Side-chain replacements in a minibinder designed against a Bifidobacterium transposase family protein

The target was a transposase family protein from Bifidobacterium, possibly a single domain of it.

Target sequence: MIEKVNETARLGIESSAFDGRVLLGLDRLGLNPVSQRHVTAGSRAGVWLIGCEPADDAARYCRDCGAMGRVRSSWRRRFAHTPVGQHAVHLMVRVRRYECASCARSWTDDLTRIADEGRRLTAAAVWWAAAEVVLKSKSVCVLSS

Starting binder sequence: QKYSIEELYKYEDVMSKEEIEKIYSIYKEKFGEEKAFLIFYNILEYVINGDDEAYERYTKAAQ

Predicted starting complex, target first:
Amino acid sequence: MIEKVNETARLGIESSAFDGRVLLGLDRLGLNPVSQRHVTAGSRAGVWLIGCEPADDAARYCRDCGAMGRVRSSWRRRFAHTPVGQHAVHLMVRVRRYECASCARSWTDDLTRIADEGRRLTAAAVWWAAAEVVLKSKSVCVLSS
Amino acid sequence: QKYSIEELYKYEDVMSKEEIEKIYSIYKEKFGEEKAFLIFYNILEYVINGDDEAYERYTKAAQ
Repeated sequence: MIEKVNETARLGIESSAFDGRVLLGLDRLGLNPVSQRHVTAGSRAGVWLIGCEPADDAARYCRDCGAMGRVRSSWRRRFAHTPVGQHAVHLMVRVRRYECASCARSWTDDLTRIADEGRRLTAAAVWWAAAEVVLKSKSVCVLSS
Repeated sequence: QKYSIEELYKYEDVMSKEEIEKIYSIYKEKFGEEKAFLIFYNILEYVINGDDEAYERYTKAAQ
């Protein structure tokens, strides 16, 4: 008996639920988006502020003894990110400080996939800025000639 | 008009001075010093402050 093949599978397309994490590139940063809001300042168009949490639960465990860490405090870090659909996007990332339940070691969520220490611009946005007009100009020249 | 990299150092809490200098140098080589400042300044205003007019300004300056 031949198995039925829907049109999506016949075209080589796998359907999945909409995932805004992929569209924002947050999956590669290890972040789950949990909220969004539009923030305006004066006459500017403003930014879309995306609330995010770390996706990987492995960071909760003490690397010395493996016991689950207890969250002792949390705060948020704000990063300018790459624009999406010509809208400026900022990430508001929750950061947690943990204490090991067994050995009292403390640590915080690792943000190095997102941005260099102390920066307010994601590494992706730095790269985007470095490439934005250089690649556009080069692409126009290649297509025109 | 003042078209110098020192005006970009106000963004040092966003990017390191070294990153600013590196990107500005790439833009200077491609576009010349005056255009490089206008392009990079407006890219940062667009990304950091959501200034849609800055998008128009840097895209026009890069053409």

All structures and effects on binding described here were computed predictions, not measurements.

The first variant carried Lys30Met in the binder's second helix, and its predicted affinity fell below that of the starting sequence, which remained the working design. Lys30 had only grazed target Ser137, and the variant could not be placed reliably on the target. So light a contact did not explain the loss.

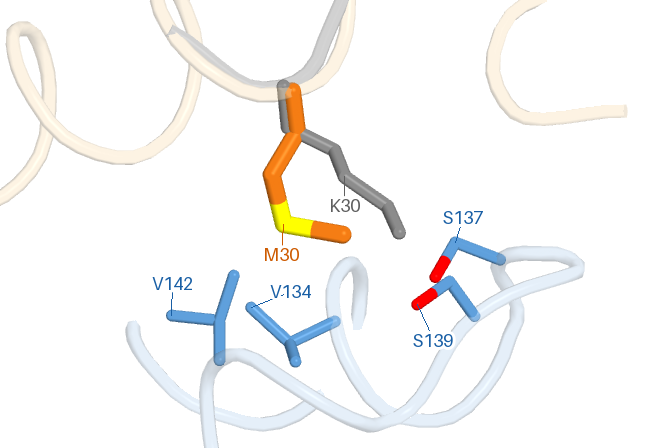
Lys30Met near target Val134, Ser137, Ser139 and Val142, with the old side chain in gray, the new one in orange and target residues in blue. In every panel, a dashed line is a polar contact in that particular model; the text goes by what most predictions agree on, which may be fewer bonds.

Tyr27Lys, in the same helix, was expected to reduce affinity greatly. The tyrosine had hydrogen-bonded to the backbone of target Ala129 and rested against target Val133 and Val134. No dependable binding geometry emerged with lysine, suggesting that this design relied on the ring or its hydroxyl.

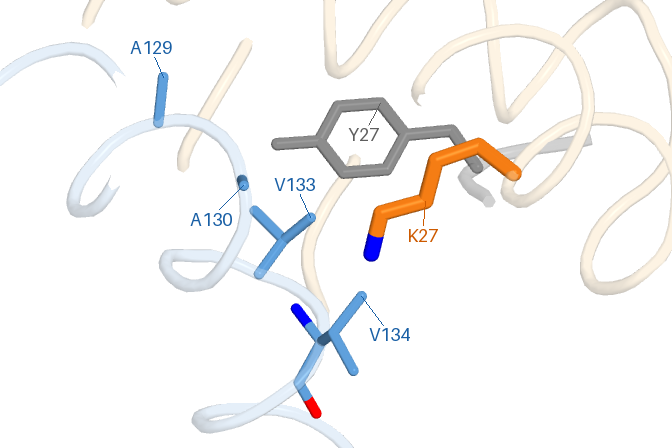
Tyr27Lys laid onto the earlier design's pose, with target Ala129, Ala130, Val133 and Val134.

With Tyr27Leu, the binder was predicted to bind far more weakly, and its position was again uncertain. Leucine is nonpolar, like the target valines, but is shorter than tyrosine and has no hydroxyl. Hydrophobicity alone was apparently insufficient here.

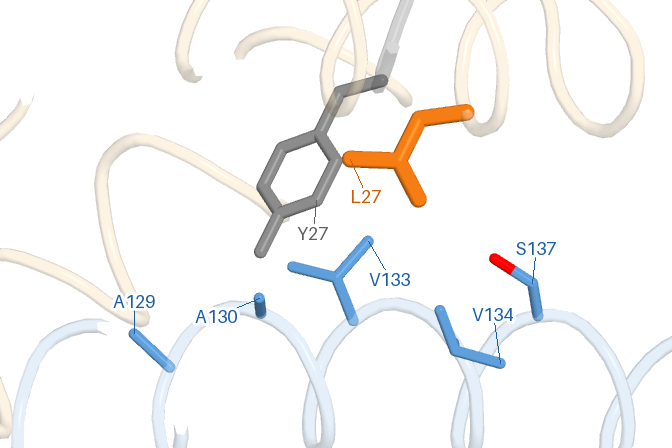
Tyr27Leu beside target Ala129, Ala130, Val133, Val134 and Ser137.

Ile23Leu, a helical turn earlier, lowered predicted affinity. Ile23 had lain against target Ala130, whereas the leucine variant found no well-defined placement. Because the two residues are isomers, side-chain shape was a likelier cause than size.

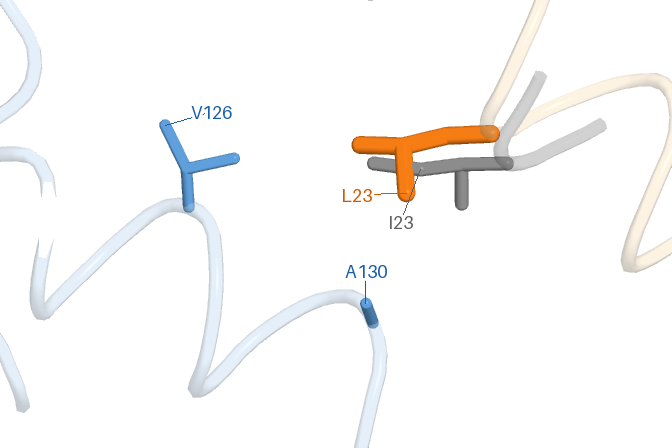
Ile23Leu with target Val126 and Ala130.

For Asp13Asn+Phe31Ile+Ala62Leu, predicted affinity fell sharply, and no trustworthy complex was obtained. Binder Asp13, in a loop, had formed a salt bridge with target Arg120, while Phe31 and Ala62, from the second and fourth helices, had both contacted target Val133. Losing the charge or reshaping the packing could have been responsible, but the effects could not be separated.

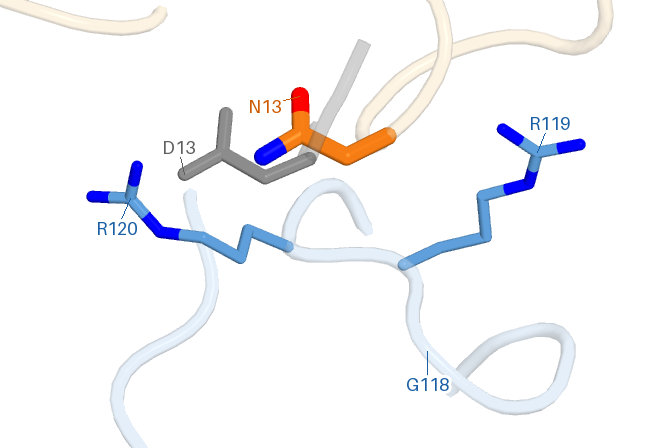
Asp13Asn near target Gly118, Arg119 and Arg120.

Lys30Leu was predicted to weaken binding greatly and left the binder's placement unresolved. As with methionine, a nonpolar side chain had replaced the lysine near target Ser137. The position seemed to prefer a polar tip, although the original contact gave little indication why.

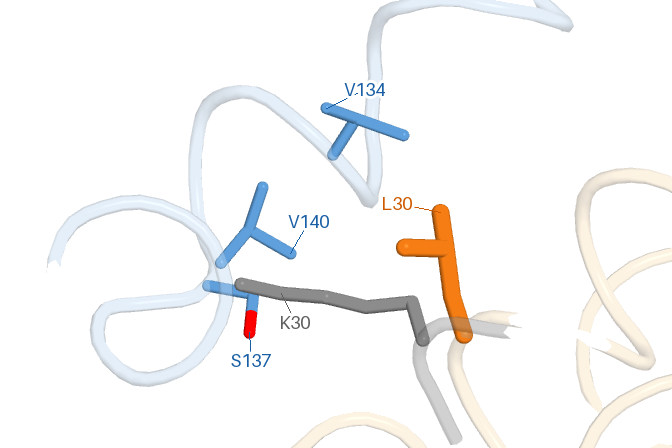
Lys30Leu with target Val134, Ser137 and Val140.

The Asp13Trp variant was expected to bind more weakly. A bulky, neutral indole cannot reproduce the aspartate's salt bridge with target Arg120. That was a plausible cause, but the modelled complex was too uncertain to confirm it, and the starting sequence was still the working design.

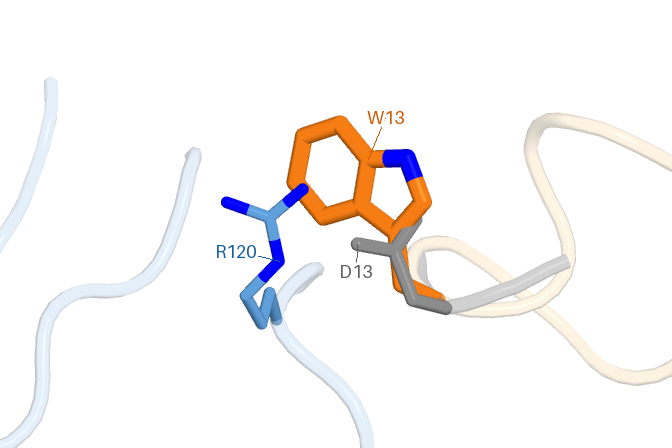
Asp13Trp superimposed on the earlier design's pose, beside target Arg120.

Tyr46Phe, in the binder's third helix, raised predicted affinity and became the working design. The tyrosine had packed against target Pro83, Gln86 and Trp128 and hydrogen-bonded to the Gln86 backbone. Phenylalanine gave up that bond and, in this model, the Trp128 contact, but kept Pro83 and Gln86 and reached target Ala88. The largely nonpolar patch may have suited a ring without a hydroxyl. Elsewhere, binder Lys30 settled against target Ser137, while binder Tyr27 and Ile43 lost contact with target Val134 and Ala129, respectively.

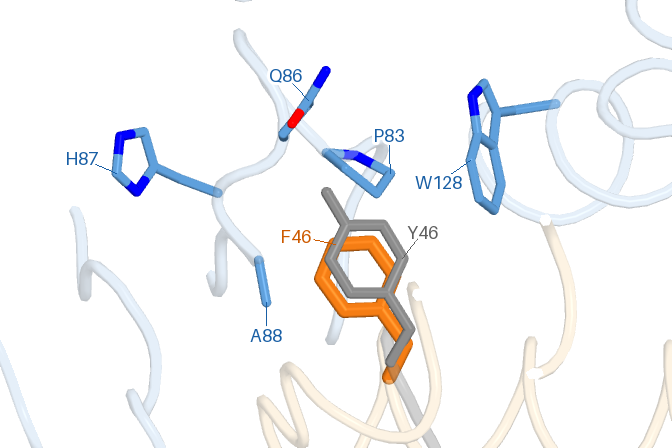
Tyr46Phe among target Pro83, Gln86, His87, Ala88 and Trp128.

Tyr27Lys+Leu38Ile+Ile48Leu was expected to enhance affinity, and all three replacements entered the working design. Lys27 still packed on target Val133, but exchanged the tyrosine's hydrogen bond to the Ala129 backbone for bonds to the backbone of target Val133 and Lys136. Such a long, flexible residue can lay its carbon chain on a nonpolar surface while its amine reaches carbonyl oxygens. In the third helix, Leu48 kept the backbone hydrogen bond to target His90 and added packing on target Leu121, whereas position 38 had no persistent target contact before or after. Binder Ile23 and Ile26 also gained contacts with target Val133 and Val134, respectively, and binder Glu19 no longer lay near the like-charged target Asp116. No single replacement could be credited, but the contrast with Tyr27Lys alone indicated that the effect of lysine depended on the surrounding sequence.

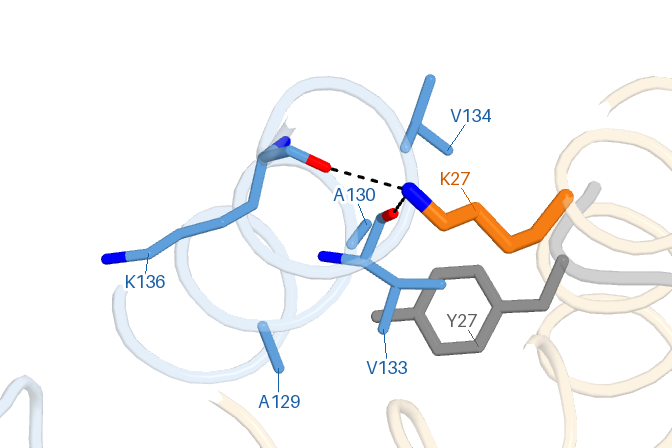
Tyr27Lys with target Ala129, Ala130, Val133, Val134 and Lys136.

After Asn49Val, at the end of the third helix, predicted affinity fell. The asparagine had brushed target Ser43 and Val47, and valine retained only the faint Val47 contact. Binder Leu48 gained packing on target Arg120, so the contacts offered no clear reason for the decline.

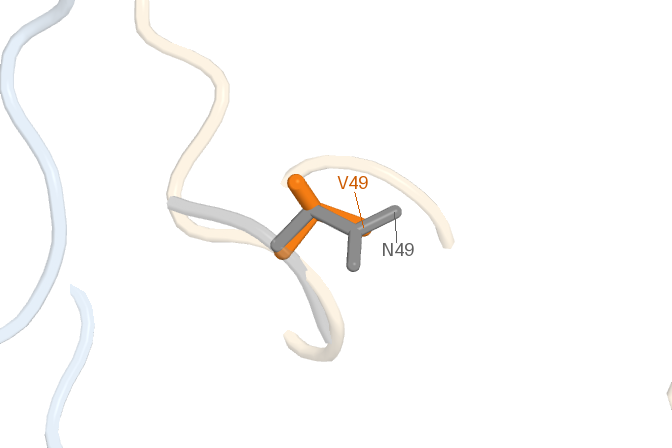
Asn49Val, with no target residue close enough to be drawn.

Ile23Leu, now made in the working design, was predicted to bind much more weakly. Isoleucine had contacted target Ala130 and Val133, but leucine kept only Ala130, and binder Ile26 lost its contact with target Val134. Branching farther from the backbone may have disturbed how the second helix lay against the target helix.

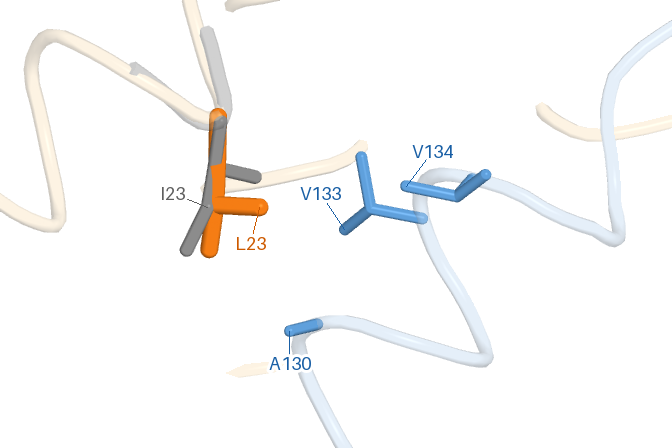
Ile23Leu facing target Ala130, Val133 and Val134.

With Phe31Thr, predicted affinity rose, and the replacement was carried forward. Phe31, which had packed on target Val133 at the start, by now only skimmed target Ser137, and threonine made no lasting contact. Binder Lys30 gained a hydrogen bond to the backbone of target Val134, although a salt bridge between binder Glu53 and target Arg44 disappeared. The benefit was probably indirect, with removal of an underused ring perhaps letting the neighboring lysine settle.

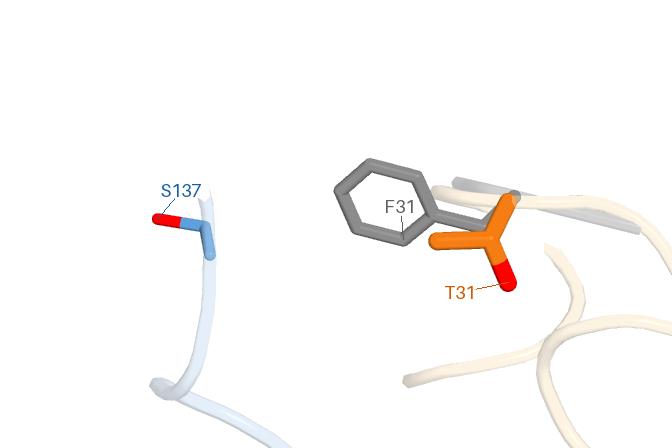
Phe31Thr near target Ser137.

Ile43Met+Phe46Tyr+Asn49Leu, all in the third helix, caused a large fall in predicted affinity. Methionine preserved the isoleucine's contacts with target Trp128, Ala129, Glu132 and Val133. Tyr46 recovered its hydrogen bond to the target Gln86 backbone but lost Ala88, and Leu49, like the asparagine, scarcely met the target. Binder Val47 also lost contact with target Pro83. The result agreed with the earlier preferences for Phe46 and Asn49, without isolating either.

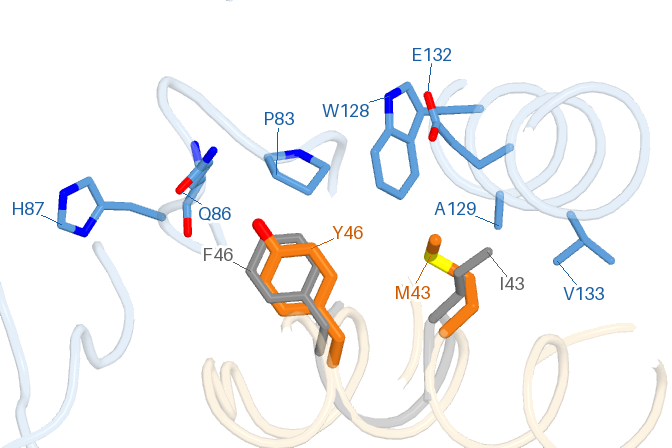
Phe46Tyr and Ile43Met with target Pro83, Gln86, His87, Trp128, Ala129, Glu132 and Val133.

Ile23Ala left predicted affinity essentially unchanged and was not adopted. Alanine maintained the contacts with target Ala130 and Val133, although binder Glu19 again approached target Asp116. Position 23 thus appeared not to need bulk, which supported the idea that leucine had been penalized for its shape.

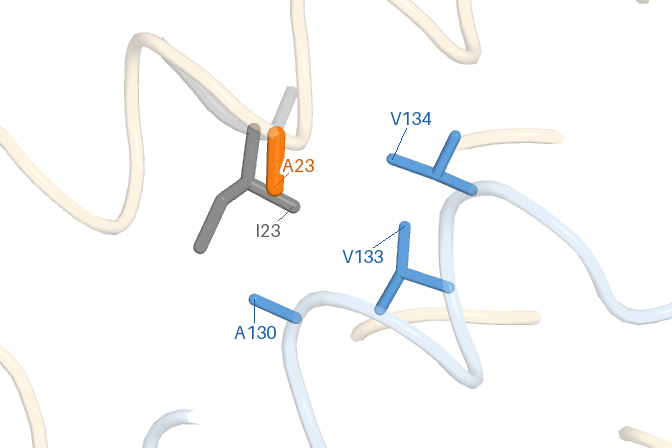
Ile23Ala opposite target Ala130, Val133 and Val134.

Glu19Ala+Leu44Ala+Leu48Tyr was expected to reduce affinity severely, and gave no reliable complex. In the working design, binder Glu19 formed a salt bridge with target Arg119, Leu44 lightly touched target Ala129, and Leu48 packed on target Arg120 and Leu121 while its backbone bonded to His90. The lost charge, the shortened side chain at 44 or crowding by the new ring could each have contributed.

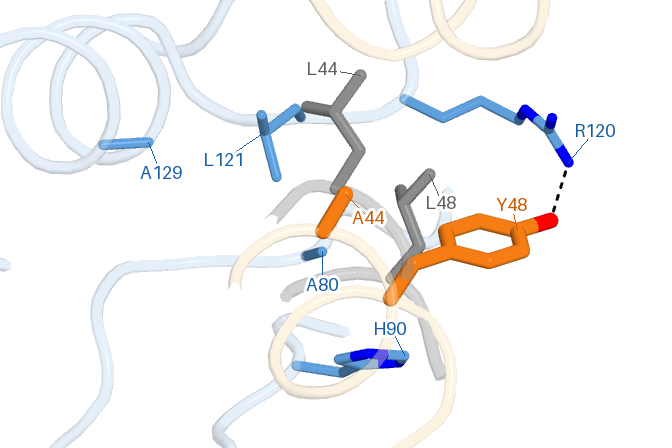
Leu48Tyr and Leu44Ala with target Ala80, His90, Arg120, Leu121 and Ala129.

The Asp13Tyr+Val14Trp+Tyr58Asn variant was predicted to bind far more weakly. Asp13 had packed on target Arg120 and shared a backbone hydrogen bond with it, whereas tyrosine merely skirted target Gly118, Arg119 and Arg120. Trp14 kept the valine's packing on target Leu121 and added an Arg120 contact and a backbone bond to Leu121. In the fourth helix, Asn58 lost the tyrosine's hydrogen bond and packing with target Glu132 and only grazed target Ser137 and Lys138. The salt bridge from binder Glu19 to target Arg119 also broke. These scattered losses seemed to outweigh the new loop contacts.

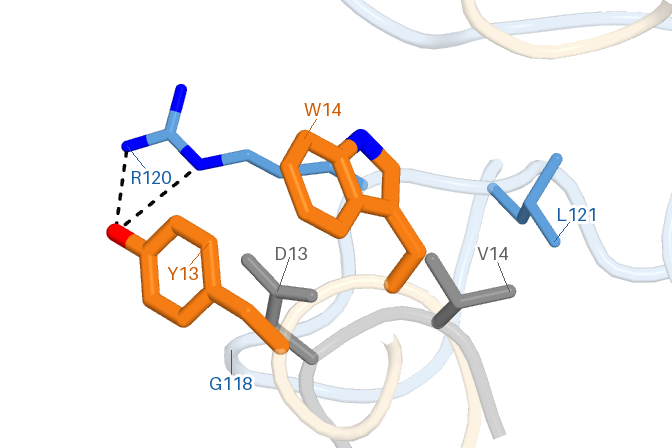
Val14Trp and Asp13Tyr beside target Gly118, Arg120 and Leu121.

For Met15Arg+Leu48Lys+Tyr58Phe, predicted affinity fell steeply, and the binder could not be positioned with confidence. Met15, in the binder's loop, had packed on target Val126, and Leu48 on target Arg120 and Leu121. Both replacements brought positive charge to nonpolar contacts, with Lys48 also facing possible repulsion from Arg120. Phe58 lacked the hydroxyl needed to bond with target Glu132. Any of these changes might have accounted for the loss.

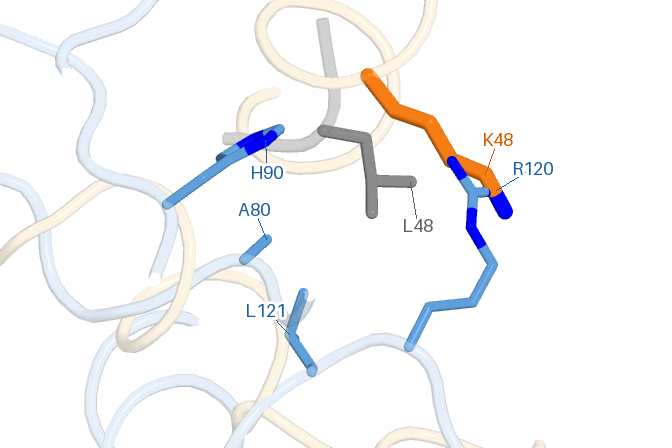
Leu48Lys overlaid on the earlier design's pose, with target Ala80, His90, Arg120 and Leu121.

The best design overall carried Tyr27Lys+Phe31Thr+Leu38Ile+Tyr46Phe+Ile48Leu. It was predicted to bind far more tightly than the starting design, through a confidently modelled interface.

Final binder sequence: QKYSIEELYKYEDVMSKEEIEKIYSIKKEKTGEEKAFIIFYNILEFVLNGDDEAYERYTKAAQ

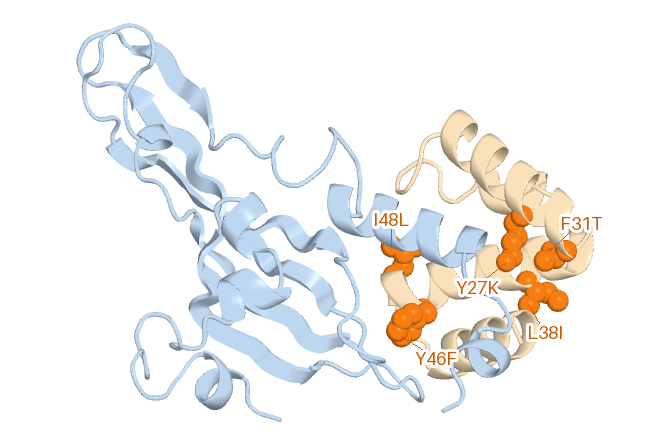
The whole final complex, with the target in pale blue, the binder in pale orange and side chains that differ from the start as orange spheres.

Taken together, the predictions favored nonpolar coverage of the target helix from Val126 to Val134, supplied by binder Met15, Ile23, Ile26, Phe40 and Ile43, with alanine also tolerated at 23. At the end of that helix, they favored long polar side chains, with binder Lys27 and Lys30 bonding to the target backbone and threonine preferred to phenylalanine at 31. Lys27, however, was favorable only in company with other replacements. Phenylalanine at binder position 46 suited the patch formed by target Pro83, Gln86, Ala88 and Trp128, while the aliphatic binder residues Val47 and Leu48 covered target Leu121 and made backbone bonds to His90. Polar contacts from binder Asp13, Glu19 and Tyr58 to target Arg120, Arg119 and Glu132, respectively, completed the main interface, although only position 13 was tested alone.

The predictions disfavored leucine at binder position 23, nonpolar residues at 30, tryptophan at 13, valine at 49 and, in the starting design, a lone change of Tyr27 to leucine or lysine. Evidence against an aromatic or positively charged residue at 48, or against removing the hydroxyl at 58, was less certain because it came only from combined replacements.